# Side-chain replacements in a minibinder against a DUF721 domain-containing protein

The starting design was an 87-residue, four-helix minibinder, modelled against a largely helical surface of a DUF721 domain-containing protein from an Ignavibacteriota bacterium. All structures and binding effects described here were computed, not measured.

Target sequence: MSKTARVARRNRPQSRPEPIGAALHDLARQLGITKKLSQYSVLASWDQIVGDRIAKVTQADRIENGILFVKTATAPWRTELTMRRLEIIDKINGAVGKKIVKDIRFR

Starting design: MSKKEKAEAKGDKIANLIEELMKKEGDKKAYKKIKKKLRKEMEKVAGDDDVLAALMPAQKKIIKRLAKKGDGKAEKRFAELVKALVA

Predicted starting complex, target first:
């Protein structure tokens, strides 16, 4: 006879968060690097989010106080990307799974 | 080996440990051993911005490799772990 009845009587929730995901999150938090990893994830995701054509004429530089700084090659591109700022912010934060970017400064 | 290459190698090592952890989820003994090793490696680099920055591209390389192999289930699952790490 199995002893699974003793374990099953813990009344755990029906769906449990993935143990590996929770363990990884806890590890990053214990080491105090969650914010840095989130910021580096945003910078690494820029090219994928905006696509190859935009990536060629831009460079995600840094994040400071929730503001993503992006260097643009031309004024027309700076103007167009600024008009799409809210769409790009949503794509970045959605891709990272966390609201990290509050605003983007194209320069 | 350059400083940039050393940071990339350490980022790759950590990303590979995360993938191994995923693969060994059903093996309690191996999982525990890999998790302990992952903790130690991340502790060593927690103060090294070059390595932390290299970790994200290293994880993306694994996602691309899994996609190229046609292993969409593993690709999606690993991508979820990347999101959990930075959540």
């Amino acid at each position: 006879m199995s002893k699974t009845a003793r374990v099953a009587r813990r009344n755990r929730p029906q769906s449990r968060p993935e143990p590996i995901g929770a363990a990884l999150h806890d590890l990053a938090r214990q080491l105090g690097i969650t914010k840095k990893l989130s910021q580096y994830s945003v910078l690494a995701s820029w090219d994928q989010i905006v696509g190859d054509r935009i990536a060629k004429v831009t460079q995600a530089d840094r994040i400071e106080n929730g503001i993503l700084f992006v260097k643009t090659a031309t004024a027309p591109w700076r103007t167009e990307l600024t008009m799409r700022r809210l769409e790009i912010i949503d794509k970045i934060n959605g891709a990272v799974g966390k609201k990290i970017v509050k605003d983007i400064r194209f320069r | 080996m350059s400083k940039k290459e050393k940071a990339e190698a350490k980022g790759d090592k950590i990303a590979n440990l995360i993938e191994e952890l995923m693969k060994k989820e059903g093996d309690k003994k191996a999982y525990k051993k890999i998790k302990k090793k992952l903790r130690k490696e991340m502790e060593k680099v927690a103060g090294d911005d070059d390595v932390l920055a290299a970790l994200m591209p290293a994880q993306k390389k694994i996602i691309k490799r899994l996609a190229k192999k046609g292993d969409g289930k593993a690709e999606k699952r690993f991508a979820e772990l990347v999101k959990a790490l930075v959540a």

Binder helices 1 and 2 lay along a hydrophobic strip formed by target Ile20, Leu24, Leu27 and Leu31. From helix 3, binder Leu52 sat among target Ile33, Lys36, Leu37 and Tyr40, while binder Asp49 formed a salt bridge with target Lys36. Helix 4 met the target between Ile20 and Ser41. Each variant was built on and compared with the working design, meaning the best design up to that point. All replacements were in the binder.

## Arginine 39 to proline, valine 86 to isoleucine, alanine 87 to glutamine

These replacements were predicted to weaken binding greatly, and the variant could not be placed reliably on the target. Binder Arg39 had rested against target Leu27 and hydrogen-bonded to target Gln30. Proline cannot donate that bond and may have distorted helix 2, although its effect was not separated from those of the two C-terminal changes.

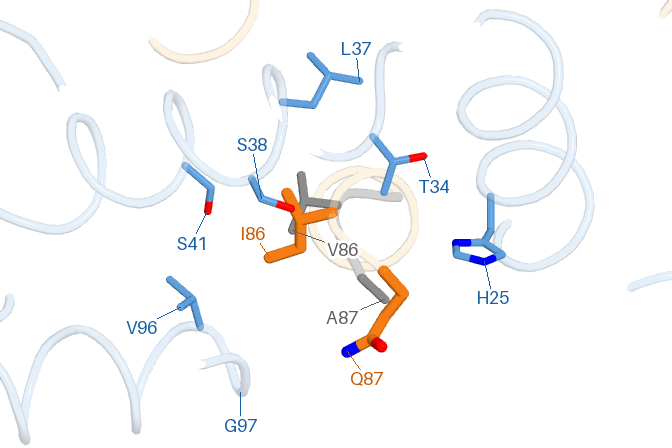
Valine 86 to isoleucine and alanine 87 to glutamine, with old side chains in gray, new ones in orange, and target residues including His25, Leu37 and Ser41 in blue. Here and below, any dashes link polar atoms that lie close in one sampled model; the discussion ignores those that don't recur across predictions.

## Methionine 42 to glutamine, leucine 52 to aspartate

This variant was predicted to bind far worse and gave no dependable complex. Binder Met42 had covered target Leu27, and binder Leu52 had filled the pocket beside target Ile33 and Leu37. Burying an amide or a carboxylate against such nonpolar surfaces is costly, so either replacement could have been responsible.

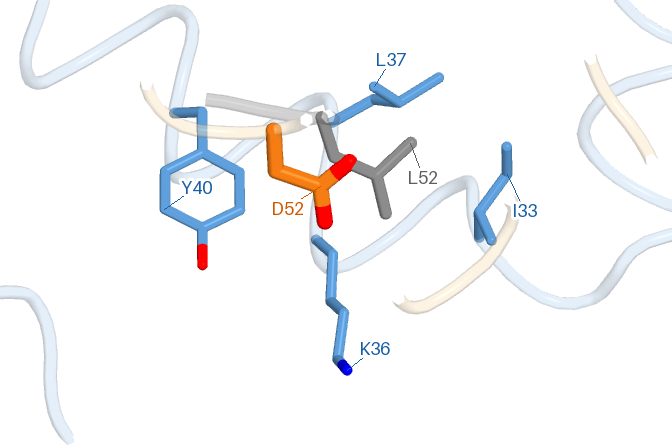
Leucine 52 to aspartate, overlaid on the earlier design's pose, with target Ile33, Lys36, Leu37 and Tyr40.

## Leucine 38 to isoleucine, alanine 46 to leucine, alanine 53 to glycine, leucine 85 to isoleucine

Given these changes, computed binding dropped sharply, leaving the binder's position uncertain. Binder Leu38 had touched target Leu27, and binder Leu85 target Leu24 and Leu37. Glycine and β-branched isoleucine favor helices less than the residues they replaced, and binder Leu46 may have crowded target Leu31 and Ile33.

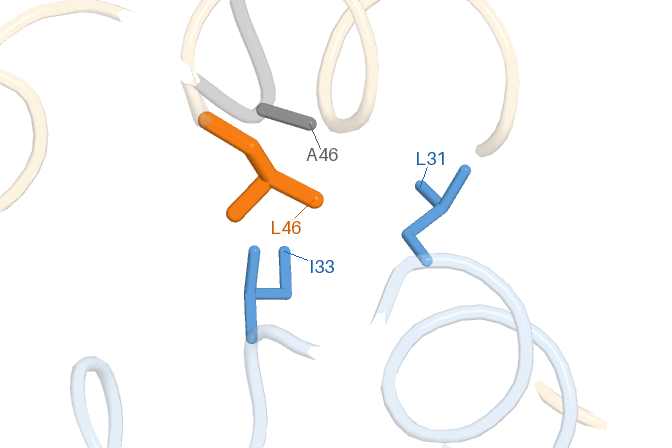
Alanine 46 to leucine, superposed on the earlier design's pose, with target Leu31 and Ile33.

## Glutamate 25 to serine, methionine 42 to phenylalanine, glutamate 80 to valine, alanine 87 to leucine

In the computational screen, this set was predicted to weaken binding severely, and no reliable arrangement emerged. Binder Glu25 had lain against target Ile20, whereas binder Glu80 and Ala87 had made little contact. One possible cause was that a rigid ring at binder position 42 fitted target Leu27 less well than flexible methionine.

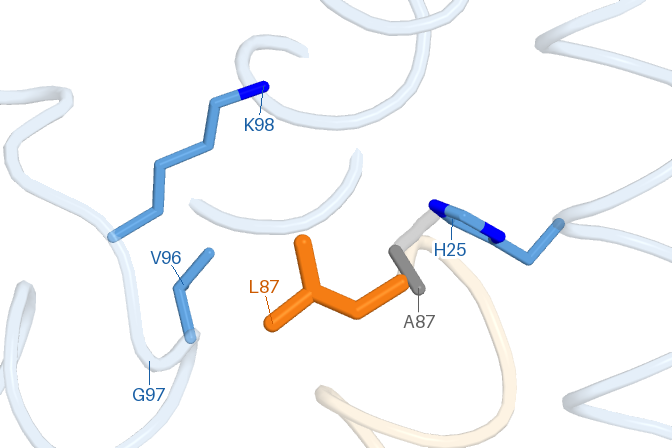
Alanine 87 to leucine, with target His25, Val96, Gly97 and Lys98.

## Glutamate 43 to aspartate, alanine 53 to methionine, glutamate 80 to asparagine, alanine 87 to aspartate

With these replacements, the binder ranked far below the working design in predicted binding and had no well-defined placement. Binder Glu43 had contacted target Leu31, and binder Ala53 target Tyr40. Those contacts identified no single cause, though aspartate and asparagine may have destabilized helices 2 and 4.

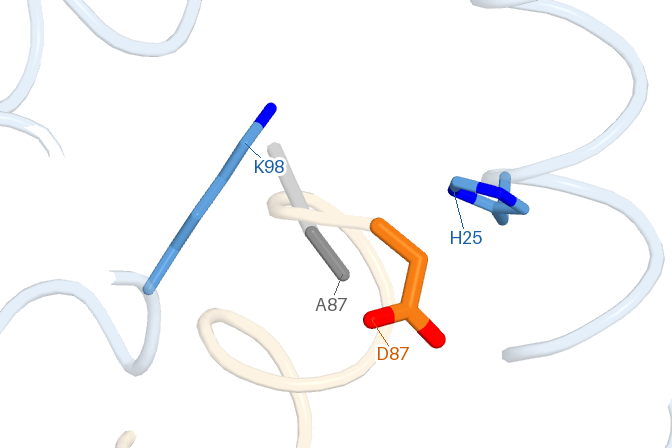
Alanine 87 to aspartate, overlaid on the earlier design's pose, with target His25 and Lys98.

## Proline 57 to threonine, lysine 83 to glutamine

This pair strengthened predicted binding, and the variant replaced the starting sequence as the working design. Binder Thr57 only grazed target Ala44, and the light contact of binder residue 83 shifted from target Ala95 to Val96. Elsewhere, binder Asp49 gained packing against target Tyr40, and the backbone of binder Val86 hydrogen-bonded to target Lys98. Removing a proline from helix 3, or a positive charge near target Lys98, may have let the binder settle more closely.

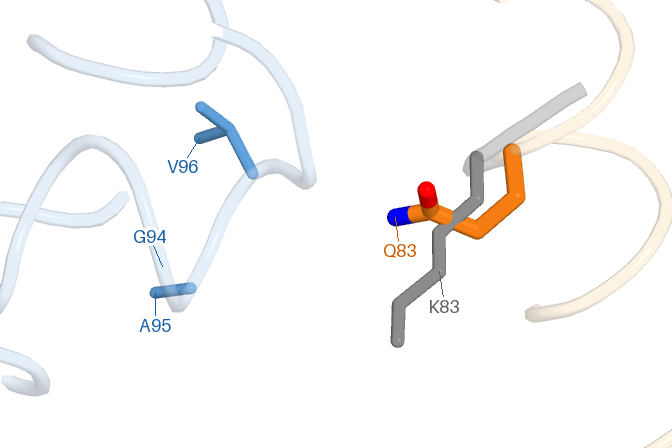
Lysine 83 to glutamine, with target Gly94, Ala95 and Val96.

## Leucine 55 to methionine, methionine 56 to isoleucine

The variant bound worse in the prediction and was not retained. Binder Met55 made fuller contact with target Leu37, and binder Ile56 still met target Leu37, Tyr40 and Ser41. The hydrogen bond from binder Lys60 moved from target Gln48 to Ser45. These contacts did not clearly explain the decline.

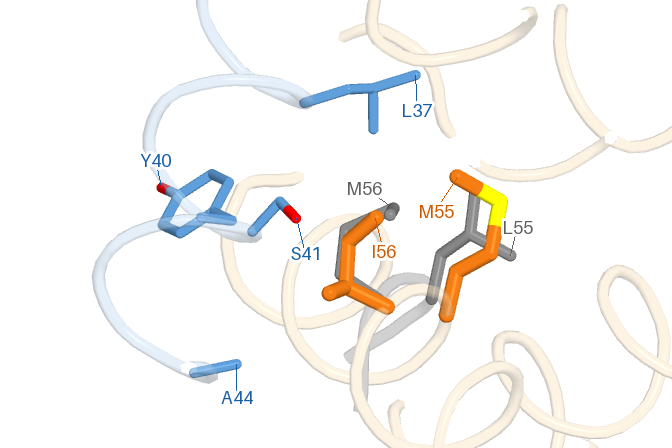
Methionine 56 to isoleucine and leucine 55 to methionine, with target Leu37, Tyr40, Ser41 and Ala44.

## Leucine 21 to asparagine, methionine 42 to glutamate

Modelled binding fell steeply with this pair, and no trustworthy complex was obtained. Binder Leu21 and Met42 had covered target Ile20 and Leu27, respectively. Polar groups at both sites probably gave the hydrophobic strip a poor partner.

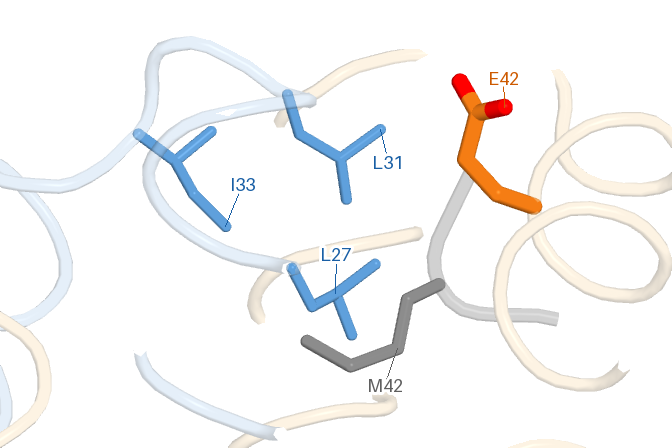
Methionine 42 to glutamate, with target Leu27, Leu31 and Ile33.

## Arginine 39 to glutamate, glutamate 43 to asparagine, leucine 85 to phenylalanine

In the screen, these replacements were predicted to leave binding about unchanged, and they were not carried forward. Binder Glu39 still lay against target Leu27, suggesting that a positive charge was dispensable there. The shorter binder Asn43 scarcely reached target Leu31, while binder Phe85 kept target Leu24 and Leu37 and added Ala28. The loss and gain may have cancelled.

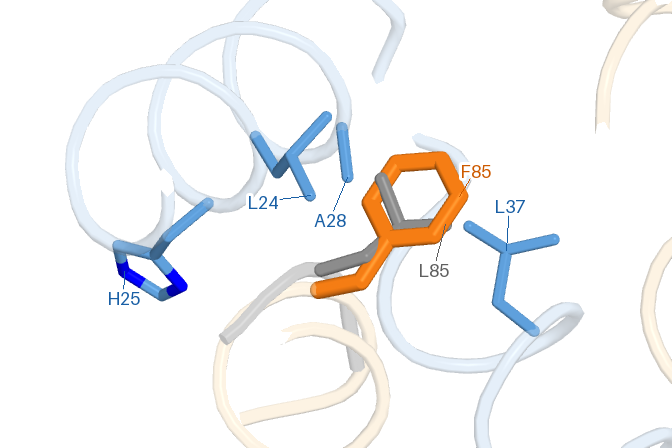
Leucine 85 to phenylalanine, with target Leu24, His25, Ala28 and Leu37.

## Methionine 42 to arginine, leucine 85 to phenylalanine

With this pair, predicted binding ranked far below that of the working design, and the binder's placement was unresolved. Because binder Phe85 had been tolerated in the preceding variant, binder Arg42 was the likelier cause. It put a charged side chain where methionine had shielded target Leu27.

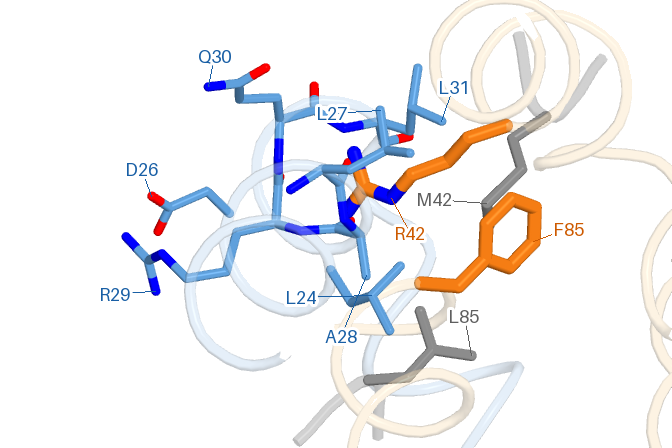
Leucine 85 to phenylalanine and methionine 42 to arginine, superposed on the earlier design's pose, with target residues including Leu24, Leu27 and Leu31.

## Leucine 52 to glutamine, arginine 77 to tyrosine

These replacements greatly weakened computed binding and left no credible docked structure. Binder Arg77 had only brushed target Ile20, whereas binder Leu52 had been surrounded by target Ile33, Lys36, Leu37 and Tyr40. Even an uncharged amide may have been too polar for that pocket, although the tyrosine could also have contributed.

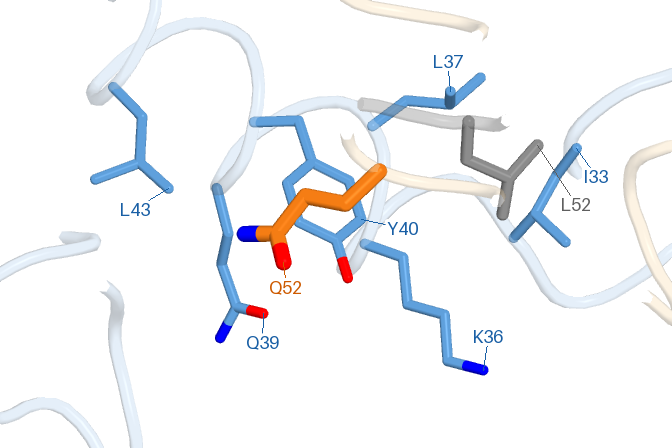
Leucine 52 to glutamine, overlaid on the earlier design's pose, with target residues including Ile33, Leu37 and Tyr40.

## Asparagine 16 to aspartate, lysine 23 to valine, lysine 60 to glutamine

This variant was predicted to bind better and became the working design. Binder positions 16 and 23 made no lasting target contact before or after. Binder Gln60 stayed against target Ala44 but lacked lysine's hydrogen bond to target Gln48. Binder Gln83 gained a hydrogen bond to the backbone of target Ala95 and packing against target Val96 and Gly97, while binder Val86 lost its backbone bond to target Ser38. The benefit may therefore have been indirect, and could not be assigned to one replacement.

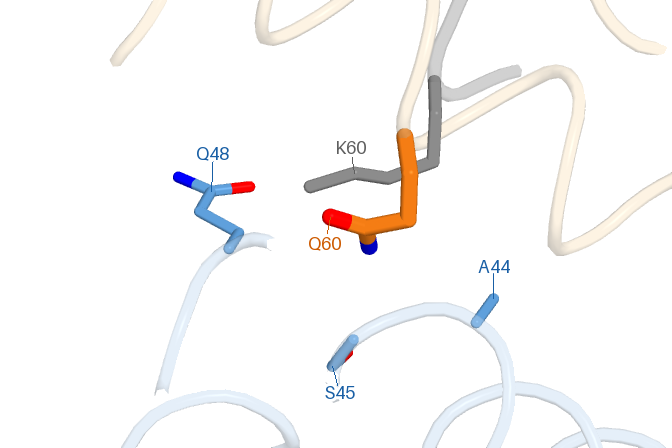
Lysine 60 to glutamine, with target Ala44, Ser45 and Gln48.

## Methionine 22 to phenylalanine, leucine 52 to phenylalanine, threonine 57 to leucine, alanine 84 to valine

Given these larger side chains, predicted binding dropped heavily, and the complex could not be modelled with confidence. Binder Ala84 had sat against target Gly21, with a backbone hydrogen bond to target His25. Valine may have obstructed that close approach, or binder Phe52 may have overfilled the pocket beside target Tyr40.

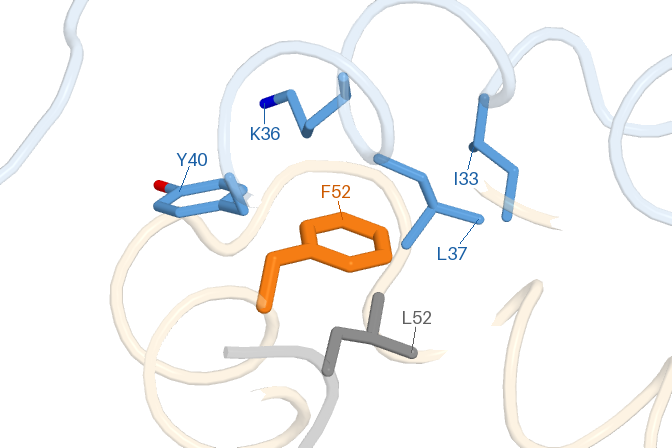
Leucine 52 to phenylalanine, with target Ile33, Lys36, Leu37 and Tyr40.

## Isoleucine 18 to serine, alanine 53 to arginine

The screen predicted little change in binding for this pair, which was not retained. Binder Ser18 lost isoleucine's contact with target Leu24. Binder Arg53 lay along target Tyr40 and Leu43 and hydrogen-bonded to the backbone of target Ala60 and Asp61, and binder Lys64 reached target Gln48. These additions plausibly offset the lost hydrophobic contact.

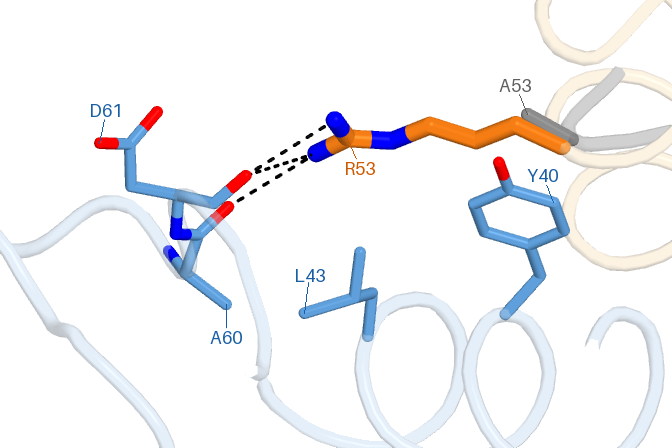
Alanine 53 to arginine, with target Tyr40, Leu43, Ala60 and Asp61.

## Leucine 21 to arginine, leucine 81 to isoleucine, alanine 84 to proline, valine 86 to alanine

With this set, the binder was expected to bind far less well than the working design, and its orientation was uncertain. Binder Leu21 and Leu81 had both touched target Ile20, and binder Val86 had met target Leu37 and Ser38. A charge on the hydrophobic strip, a proline in helix 4 and reduced packing were all plausible causes.

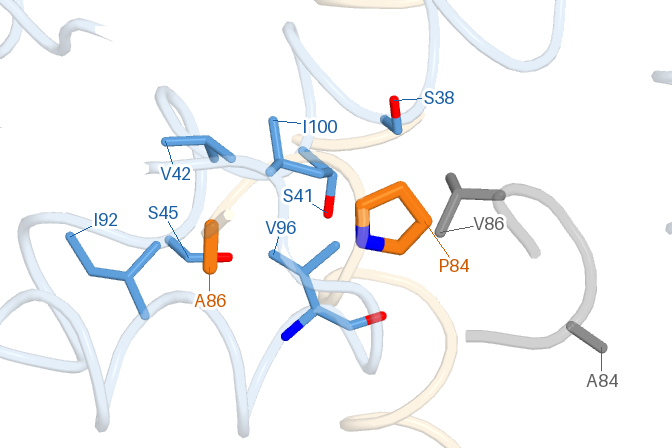
Valine 86 to alanine and alanine 84 to proline, superposed on the earlier design's pose, with target residues including Ser38, Ser41 and Val96.

## Glutamate 19 to asparagine, lysine 24 to tyrosine, valine 86 to isoleucine, alanine 87 to serine

These replacements strengthened modelled binding and were carried into the working design. Binder Ile86 kept valine's contacts and also reached target Ser41 and Val96, so its extra carbon may have filled a gap. Binder positions 19 and 24 still made no steady contact, and binder Ser87 lacked alanine's backbone bond to target Lys98.

Binder Gln60 gained a hydrogen bond to target Ser45, and the bond from binder Gln83 moved from the backbone of target Ala95 to that of Val96. Binder Glu25 and Asp49 lost packing against target Ile20 and Lys36, respectively. Isoleucine 86 had also been present in the first variant, and its own effect was not isolated in either.

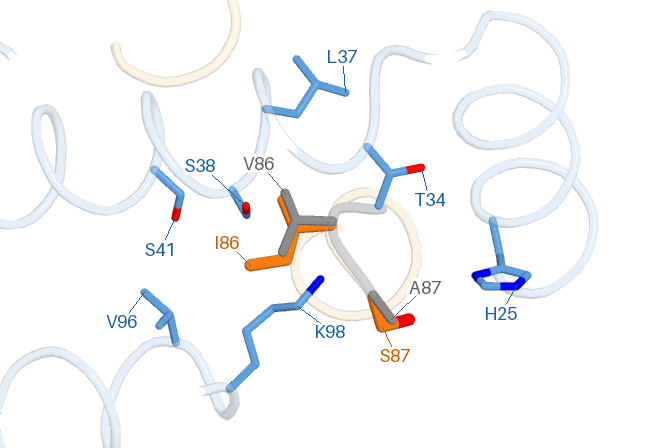
Valine 86 to isoleucine and alanine 87 to serine, with target residues including Leu37, Ser41, Val96 and Lys98.

## Alanine 46 to glycine, leucine 52 to isoleucine, glutamine 83 to alanine

This variant was computed to bind far worse and found no reliable position on the target. Binder Ala46 had touched target Leu31, and binder Gln83 had bonded to the backbone of target Val96. Both side chains were cut back, and binder Ile52 may have fitted the pocket less well because it branches nearer the backbone than leucine.

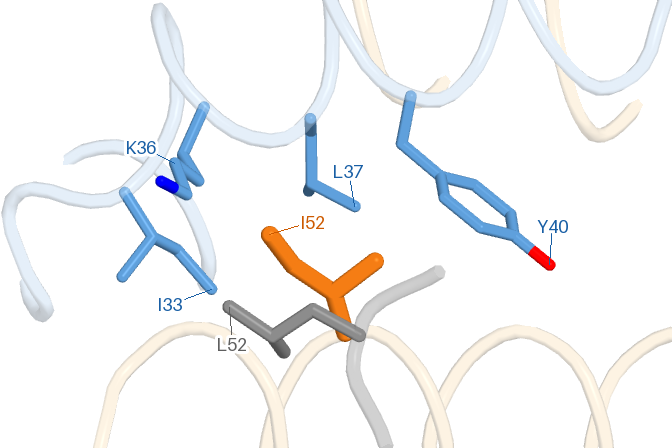
Leucine 52 to isoleucine, with target Ile33, Lys36, Leu37 and Tyr40.

## The final design and the target's preferences

The best design ranked far above the start in predicted binding. It combined the three retained sets of binder residues: Thr57 and Gln83; Asp16, Val23 and Gln60; and Asn19, Tyr24, Ile86 and Ser87.

Final design: MSKKEKAEAKGDKIADLINELMVYEGDKKAYKKIKKKLRKEMEKVAGDDDVLAALMTAQQKIIKRLAKKGDGKAEKRFAELVQALIS

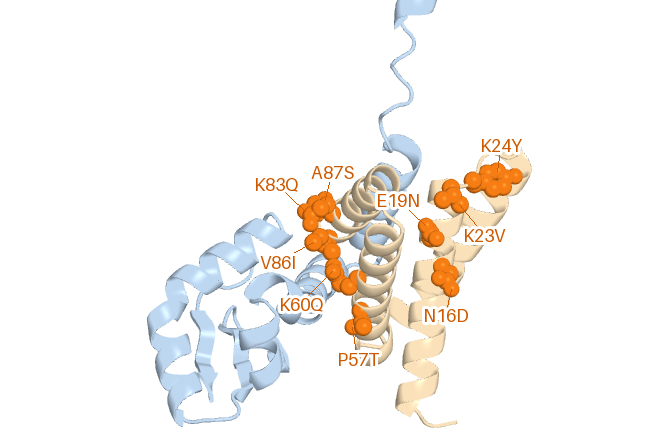
The whole final complex, with the target in pale blue, the binder in pale orange, and side chains that differ from the start as orange spheres.

The predictions favored hydrophobic cover for target Ile20, Leu24, Leu27 and Leu37, supplied by binder Ile18, Leu21, Tyr31, Met42, Leu52, Met56, Leu81 and Leu85. Flexible methionine at binder position 42 and leucine at 52 appeared especially important: every variant that altered either fared far worse, although each also carried other replacements. On helix 4, the favored design had a small Ala84 opposite target Gly21 and an aliphatic Ile86 spanning target Leu37 and Val96.

Around this core, the favored design used polar side chains: binder Asp49 paired with target Lys36, binder Gln60 with target Ser45, and binder Gln83 with the backbone of target Val96. Binder positions 18, 39, 43, 53 and 85 tolerated change in certain combinations. The predictions disfavored variants that put polar or charged groups at binder positions 21, 42 or 52, aromatic rings at 42 or 52, or new prolines or glycines within the contacting helices.